# An antibody Fv against a nuclear transport factor 2 family protein

The target, from an unclassified Novosphingobium, has this sequence: MIGAKRDSVCGRRYSGGNTKGERLMPVTTEDYVAIADHLARYCWHVDEGNEEGWIALWAEDAVFAGVTPEPVQGREALRQIVRMGQASGPGKTRHVAANLMCDYQGGRDRVHASYYNYVTNWADGAKMTVMAMSKAQLVRSGEGWLIQRQDSAMLVA

The starting Fv has these heavy and light chains: VH: QVQLVQSGAEVVKPGASVKVSCKASGYKFLVYPIHWVRQAPGQGLEWIGSIFFGFLPTNYAQKFQGRATLTVDTSISTAYMELSRLRSDDTAVYYCTRADIFSKRSMDVWGKGTTVTVSS VL: DIVMTQTPLSLSVTPGQPASISCKSSQSLLDSDGDDYLSWYLQKPGQSPQSLIYKASNRASGVPDRFSGSGSGTDFTLKISRVEAEDVGVYYCGQLDGLRITFGSGTKVEIK

Backbone model:
Amino acid sequence: MIGAKRDSVCGRRYSGGNTKGERLMPVTTEDYVAIADHLARYCWHVDEGNEEGWIALWAEDAVFAGVTPEPVQGREALRQIVRMGQASGPGKTRHVAANLMCDYQGGRDRVHASYYNYVTNWADGAKMTVMAMSKAQLVRSGEGWLIQRQDSAMLVA
Amino acid sequence: QVQLVQSGAEVVKPGASVKVSCKASGYKFLVYPIHWVRQAPGQGLEWIGSIFFGFLPTNYAQKFQGRATLTVDTSISTAYMELSRLRSDDTAVYYCTRADIFSKRSMDVWGKGTTVTVSS
Amino acid sequence: DIVMTQTPLSLSVTPGQPASISCKSSQSLLDSDGDDYLSWYLQKPGQSPQSLIYKASNRASGVPDRFSGSGSGTDFTLKISRVEAEDVGVYYCGQLDGLRITFGSGTKVEIK
């Protein structure tokens, strides 16, 4: 039975330890909002086919993994994620990043984010959805953030 | 080992439907599109359609739009192609194959084919 | 959809001699990343198709180096430097446009 751990991942600053009992440091409200906005832009850019906007959200040497045959490495290679989405139905896919949880990782310039990606497609009146569980590492870049790595797993029956 | 195992031969009557299965093993099923291709006796390869993730809209060649239905069952890593209102010119071998659009290797693994014979 | 025109429709080749097959697309297959999304397949008698060449010129794993692909844009060529008995079958070019595929009509290669 995987992931049946109670309480270790659900807490606030002091009640939310990881599975190893380490204290989690939830991000400030300001950083949470900035990261939430960053992930919203992620969803809009991939859904609108905006390759330039999409790759700008990622670190130069970033990695996207878990839902591709091999990890996609490098900012320029990440364009293929947008192109795949457009090949599946231009303008008909909608991504929603939801249930965002952010914690600092060894200082205030690195964040571990956990979130769901809820994906729908409406090209033919389709009612199909995909839910992926995503974990991302973000790094501070000036007054904003860049995604250094995202690992996703699709929820399957 | 990566493989696609297809269901056995079918003999069906005109006007009926057929559903061919394609079971995947040895790789992450959901991260590769599955394509369906047929080959009538003595003829070339003809693309029918593709399905990716099982939850995204399928793509069909215009000739098959409205007659072909592609689905997946992710719990058993199996893709299906259903063709309705069969005619004698639908007699063919039906192949499933996977593609890798990220590495831009086209169809690198093929099933062995399923012979569908439409006969009165 | 993109139309793929393949010539010749058949080849009869003396063993050890070269063979060349042409594939022309109705639209450029060159992507903005500099790669052409054109593949070649071989279907040996009684078998499923198998991948030979991808991205116009890259040999698939296990494909002998006597097979080479060339070309860009709309014009592509598959060459077999020395045809062997095991090379008999039907050769197809194919393109992938997003999640859609179009094949050429095929070229049957025989030994004479």

The site spans the target's V67–E70 loop, a helix carrying Q80, R83 and M84, the adjoining A87–S88 loop, and strands bearing N121, V130 and M154. The heavy chain makes most of the starting contacts, while the light chain reaches R83, A87 and S88. Numbering is sequential along each chain, and residues without a chain label are the target's. All structures and effects come from comparing predicted complexes, not from measurement.

## Around P69, E70 and the helix

Trial 1, heavy-chain D100→N in CDR-H3, is predicted to be beneficial. The aspartate rests against P69, whereas the asparagine hydrogen-bonds to E70. Heavy-chain S103 also gains a bond to E70, and the heavy-chain I101 backbone gains one to Q80. Replacing an acid with a neutral donor near a glutamate plausibly outweighs the costs: heavy-chain L30 leaves V156, and heavy-chain R105 nears the like-charged R83. This becomes the working design.

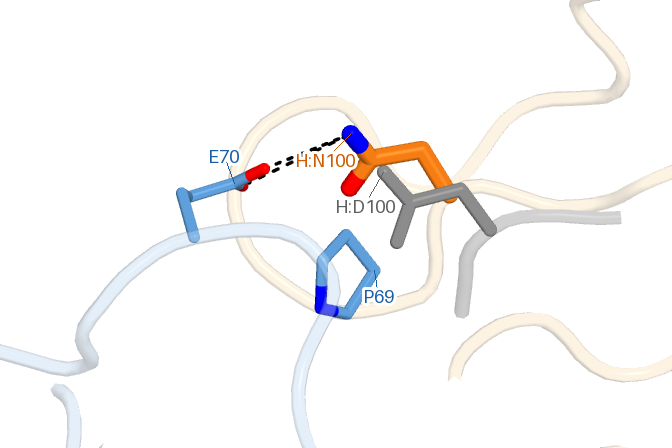
Heavy-chain D100→N beside P69 and E70, with the old side chain gray, the new one orange and target residues blue. In every panel, a dashed line is a polar contact in that particular model; some don't hold up in repeat predictions, and the text doesn't count them.

Trial 2, light-chain D97→M in CDR-L3, ranks far worse. The aspartate has no steady target contact, yet the variant cannot be placed reliably on the target. The contacts do not explain this, and the edit is dropped.

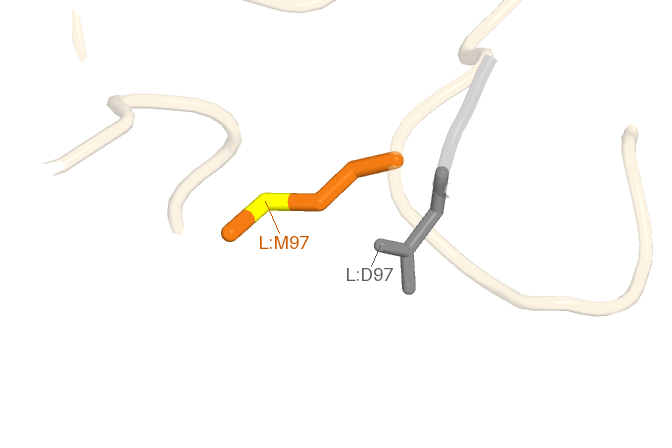
Light-chain D97→M overlaid on the earlier pose, with no target residue near enough to draw.

Trial 3, heavy-chain Y32→R in CDR-H1, brings a large predicted loss. The tyrosine lies against P69, and with arginine the binding pose becomes uncertain. Aromatic rings stack well on proline, which a flexible, charged side chain probably cannot match. Tyrosine stays.

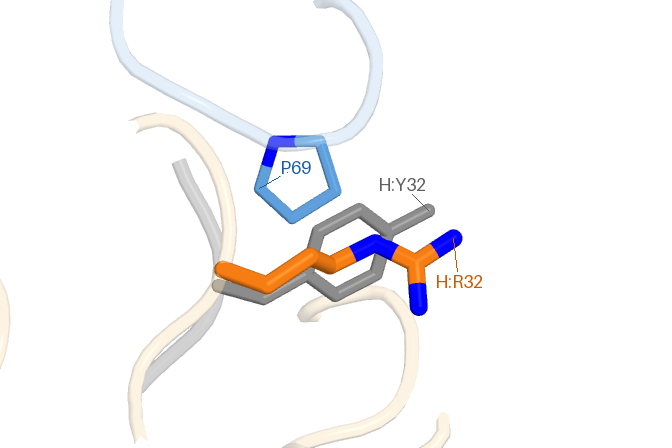
Heavy-chain Y32→R next to P69.

Trial 4, heavy-chain I101→P in CDR-H3, comes out ahead in the prediction. Both residues touch M84, but proline gives up the backbone hydrogen bond to Q80, and heavy-chain V31 loses contact with P69. The contacts alone do not account for the gain, though proline may stiffen the loop in a useful shape. The edit is kept.

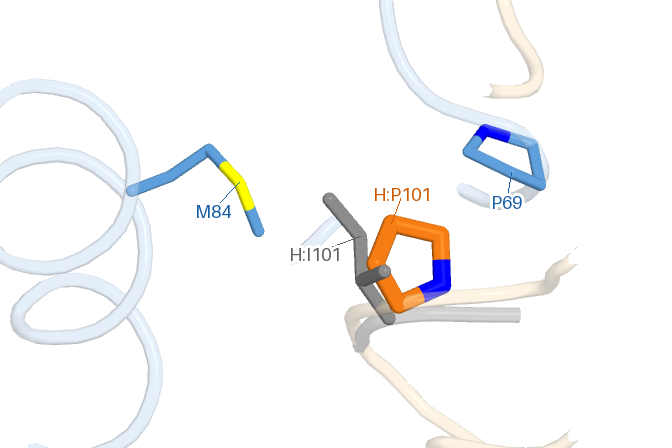
Heavy-chain I101→P with P69 and M84.

## The helix and its flanking loops

Trial 5, light-chain G98→L in CDR-L3, is predicted to strengthen binding. Glycine only grazes M84 and A87, while leucine settles against both and against R83. Light-chain L99 gains contact with A87, and heavy-chain N59 bonds to the A87 backbone. Filling this space with a nonpolar side chain appears to be worth more than the lost salt bridge from light-chain D31 to R83 and hydrogen bond from light-chain S32 to E76. Leucine joins the working design.

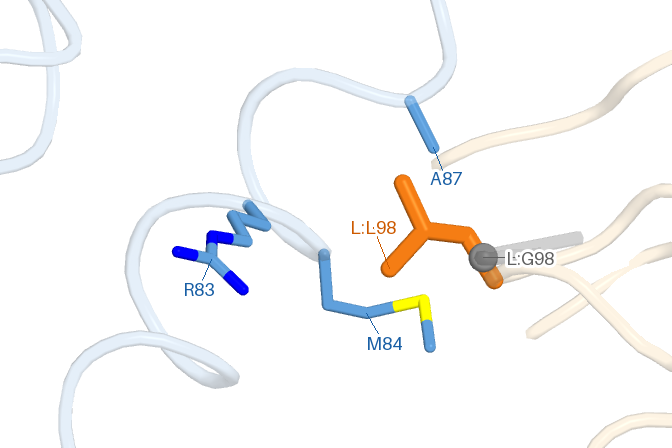
Light-chain G98→L with R83, M84 and A87.

Trial 6, heavy-chain F53→M / heavy-chain N59→S / light-chain S32→Y, falls far behind in the prediction. Beforehand, the CDR-H2 phenylalanine touches V130, the asparagine bonds to the A87 backbone, and the CDR-L1 serine skims E76. No dependable pose remains afterward. A lost ring, a shortened polar side chain or added bulk could each matter, and all three edits are discarded.

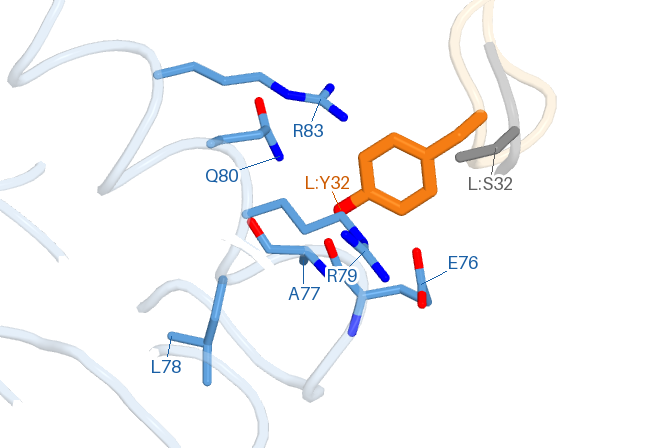
Light-chain S32→Y overlaid on the earlier pose, near E76, Q80 and R83.

Trial 7, heavy-chain F102→S in CDR-H3, is predicted to be strongly deleterious. The phenylalanine bridges loop and helix, touching T68, P69, Q80, I81 and M84. With serine the model finds no convincing placement, probably because a small hydroxyl side chain leaves this largely nonpolar space empty. Phenylalanine remains.

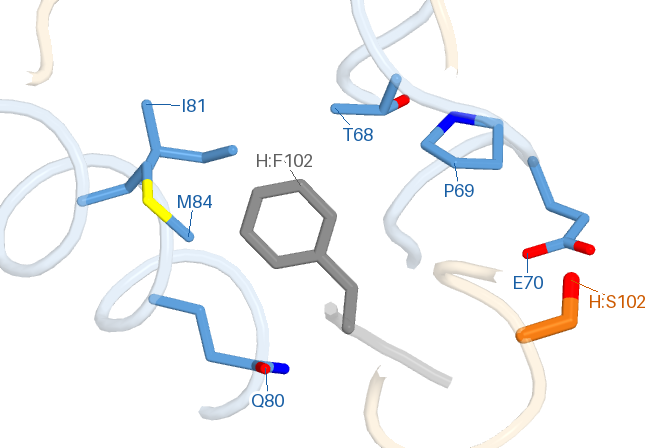
Heavy-chain F102→S overlaid on the earlier pose, among T68, P69, I81 and M84.

Trial 8, heavy-chain V31→N / P57→M / T58→D, yields a predicted gain. In CDR-H1, asparagine keeps valine's contacts with V67 and T68 and adds hydrogen bonds to the G66 and T68 backbone. In CDR-H2, methionine extends proline's contact with A87 and S88 to G85, Q86 and T93. Aspartate retains threonine's backbone bond to S88 and adds a side-chain bond there. Heavy-chain L30 slips off V156. Polar partners for exposed loops and broader packing could both help, so no edit takes sole credit. All three are carried forward.

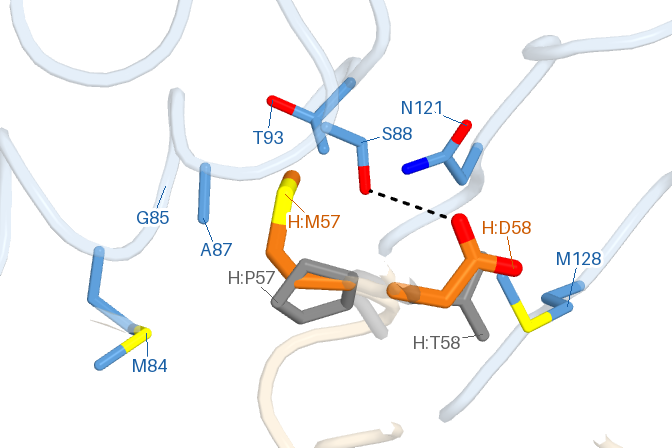
Heavy-chain P57→M / T58→D with G85, A87, S88 and T93.

Trial 9, heavy-chain S103→K in CDR-H3, ranks much worse. Serine hydrogen-bonds to E70, and although lysine might seem a natural partner for glutamate, the predicted complex becomes unreliable. The position may require a short donor more than an opposite charge. Serine is retained.

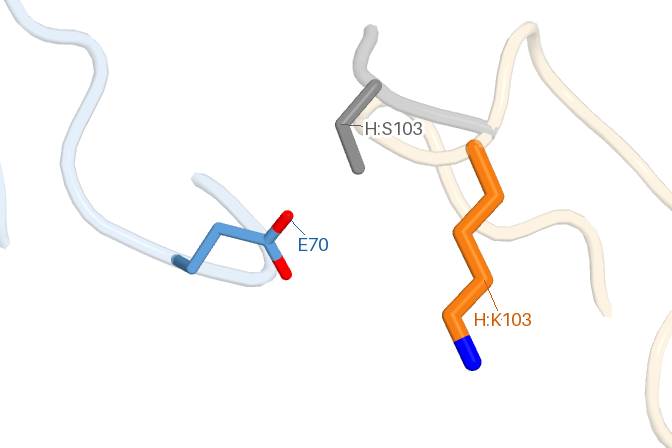
Heavy-chain S103→K overlaid on the earlier pose, beside E70.

## The strands and the edges of the site

Trial 10, heavy-chain L30→V / L56→V / M57→P, is predicted to weaken binding. Position 30 in CDR-H1 touches M154 either way. In CDR-H2, leucine 56 covers V119–N121 and M128–V130 and bonds to N121 through its backbone, but valine here touches only M84. Proline 57 keeps just S88 from methionine's broad patch.

The neighbors shift too: heavy-chain F53 leaves M128 and V130, and heavy-chain F55 trades I81 for V67 and M154. Light-chain D31 regains its salt bridge to R83. The loss may reflect CDR-H2 pulling away from the strands, and the set is rejected.

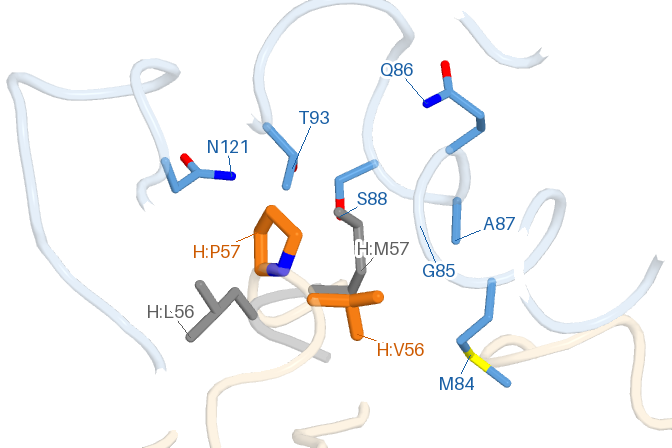
Heavy-chain L56→V / M57→P with M84, S88, T93 and N121.

Trial 11, heavy-chain F52→Y / L56→V / S103→R, produces a large predicted loss. In the working design these positions meet M84, the strands and E70, respectively, but the variant has no trustworthy pose. Arginine may share lysine's difficulty at 103, or tyrosine's hydroxyl may fit poorly beside M84. The trial cannot separate the causes, and none of the edits is kept.

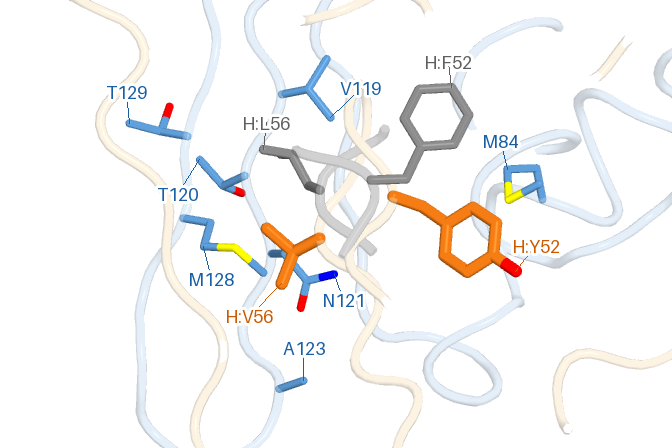
Heavy-chain F52→Y / L56→V overlaid on the earlier pose, near M84, N121 and M128.

Trial 12, heavy-chain L56→V alone, is predicted to be neutral. Valine loses V119 and T120 but keeps the backbone bond to N121 and the contacts with M128–V130. Heavy-chain I51 and D58 gain contact with M128, and heavy-chain F55 with V67, perhaps compensating. The losses in trials 10 and 11 therefore seem to depend on the other edits, alone or in combination with this one. Leucine stays.

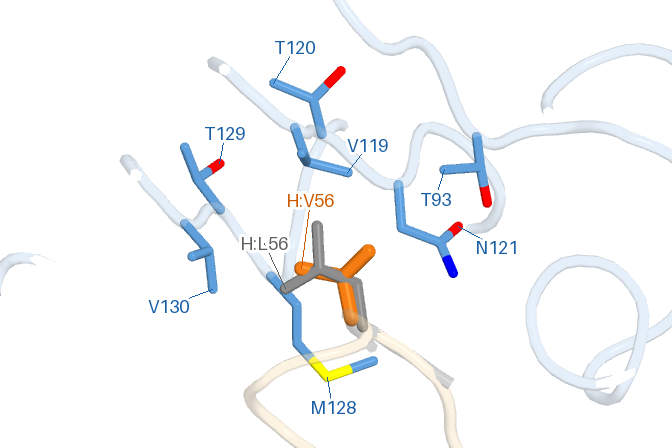
Heavy-chain L56→V with V119–N121 and M128–V130.

Trial 13, light-chain S32→H in CDR-L1, ranks about the same. Histidine, like serine, only brushes E76, which suggests that this position now contributes little. The working design is unchanged.

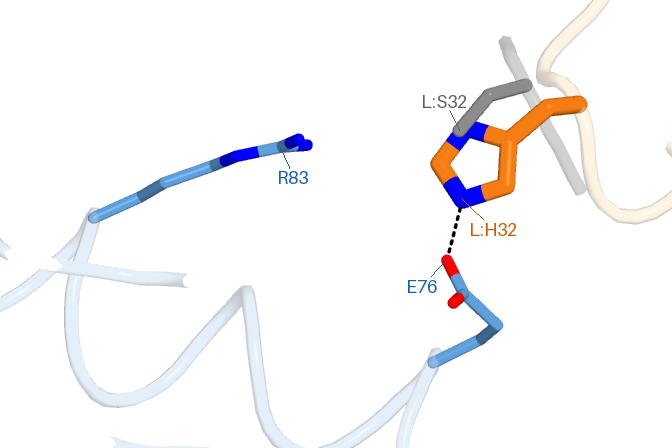
Light-chain S32→H near E76 and R83.

Trial 14, heavy-chain F53→W in CDR-H2, comes out level in the prediction. Phenylalanine touches M128 and V130, and tryptophan only M128. The larger ring seems to be accommodated without adding useful packing, and it is not adopted.

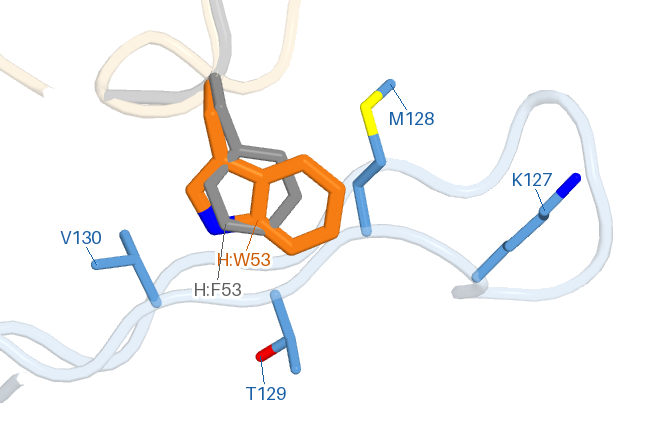
Heavy-chain F53→W beside M128 and V130.

Trial 15, heavy-chain L56→R, leaves predicted binding essentially unchanged. Arginine loses leucine's packing against V119–N121 but preserves the backbone bond to N121 and the contacts with M128–V130, while heavy-chain F55 gains V67. Together with the valine result, this suggests that backbone placement matters more here than side-chain identity. Leucine again remains.

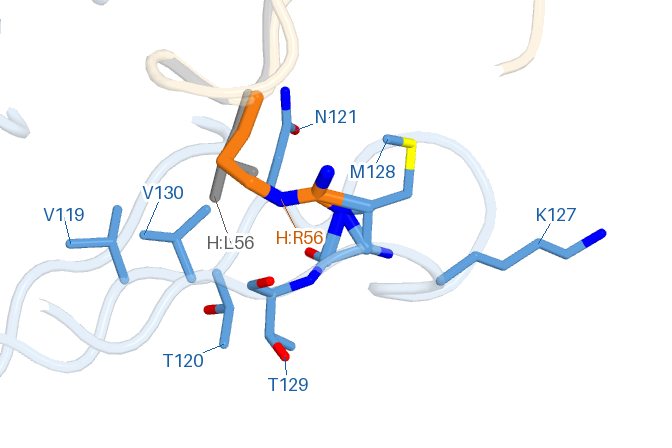
Heavy-chain L56→R with N121 and M128–V130.

## Along the V67–P69 loop

Trial 16, heavy-chain Y32→V in CDR-H1, ranks far worse. Removing the ring beside P69 again leaves the pose unresolved. Since both a charged and a small nonpolar replacement do badly, the aromatic shape itself probably matters. Tyrosine is kept.

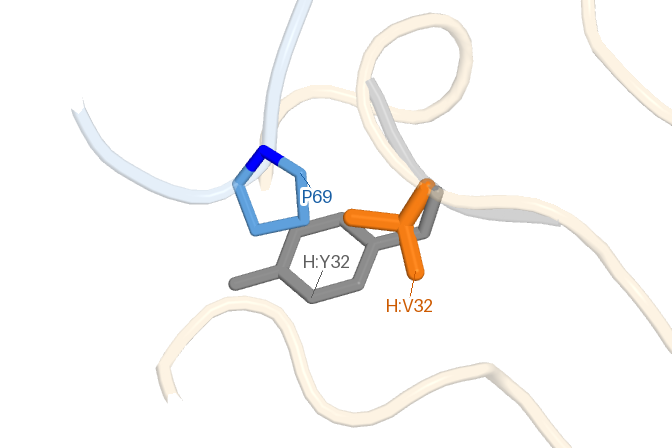
Heavy-chain Y32→V overlaid on the earlier pose, next to P69.

Trial 17, heavy-chain G54→S in CDR-H2, brings neither a clear predicted gain nor a loss. Glycine makes only glancing contact with V130 and M154, whereas serine rests against M154 and hydrogen-bonds to the V67 backbone. The added contacts may be offset by losing glycine's backbone freedom. The edit is not adopted.

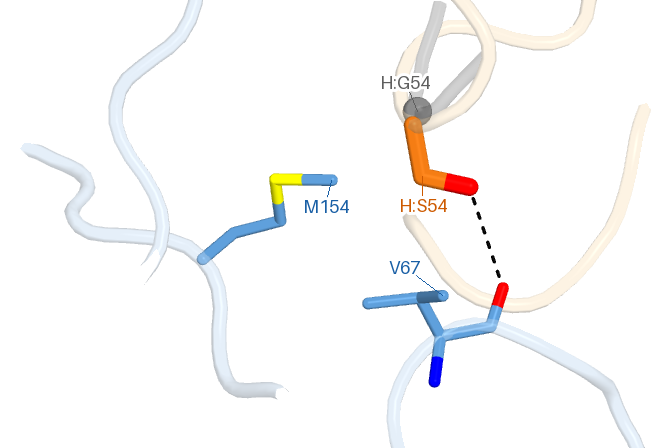
Heavy-chain G54→S with V67 and M154.

## What the target asks of a binder

The best design is the one from trial 8, carrying heavy-chain V31→N / P57→M / T58→D / D100→N / I101→P and light-chain G98→L. It ranks far better than the start, and its interface is predicted with confidence.

Its sequence is: VH: QVQLVQSGAEVVKPGASVKVSCKASGYKFLNYPIHWVRQAPGQGLEWIGSIFFGFLMDNYAQKFQGRATLTVDTSISTAYMELSRLRSDDTAVYYCTRANPFSKRSMDVWGKGTTVTVSS VL: DIVMTQTPLSLSVTPGQPASISCKSSQSLLDSDGDDYLSWYLQKPGQSPQSLIYKASNRASGVPDRFSGSGSGTDFTLKISRVEAEDVGVYYCGQLDLLRITFGSGTKVEIK

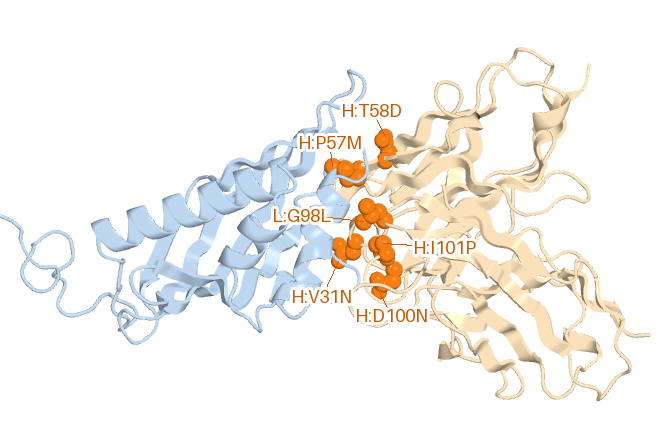
The final complex, with the target pale blue, the binder pale orange and side chains that differ from the start shown as orange spheres.

The predictions favor a nonpolar core around M84. Heavy-chain F102 spans the helix and the T68–P69 loop, supported by heavy-chain F52, F55 and P101 and by light-chain L98 and L99. An aromatic ring at heavy-chain 32 covers P69.

Around this core, they favor compact polar groups: neutral donors at heavy-chain 100 and 103 for E70, and heavy-chain N59 for the A87 backbone. Heavy-chain N31, M57 and D58, supported only as a set, engage the loops on either side. Along the strands, heavy-chain 56 accepts leucine, valine or arginine while its backbone holds N121, and heavy-chain 53 accepts phenylalanine or tryptophan.

The predictions argue against removing the rings at heavy-chain 32 or 102, placing an acid at heavy-chain 100, or putting a long basic side chain at heavy-chain 103. They also disfavor methionine in place of light-chain D97, even though that aspartate makes no steady contact with the target.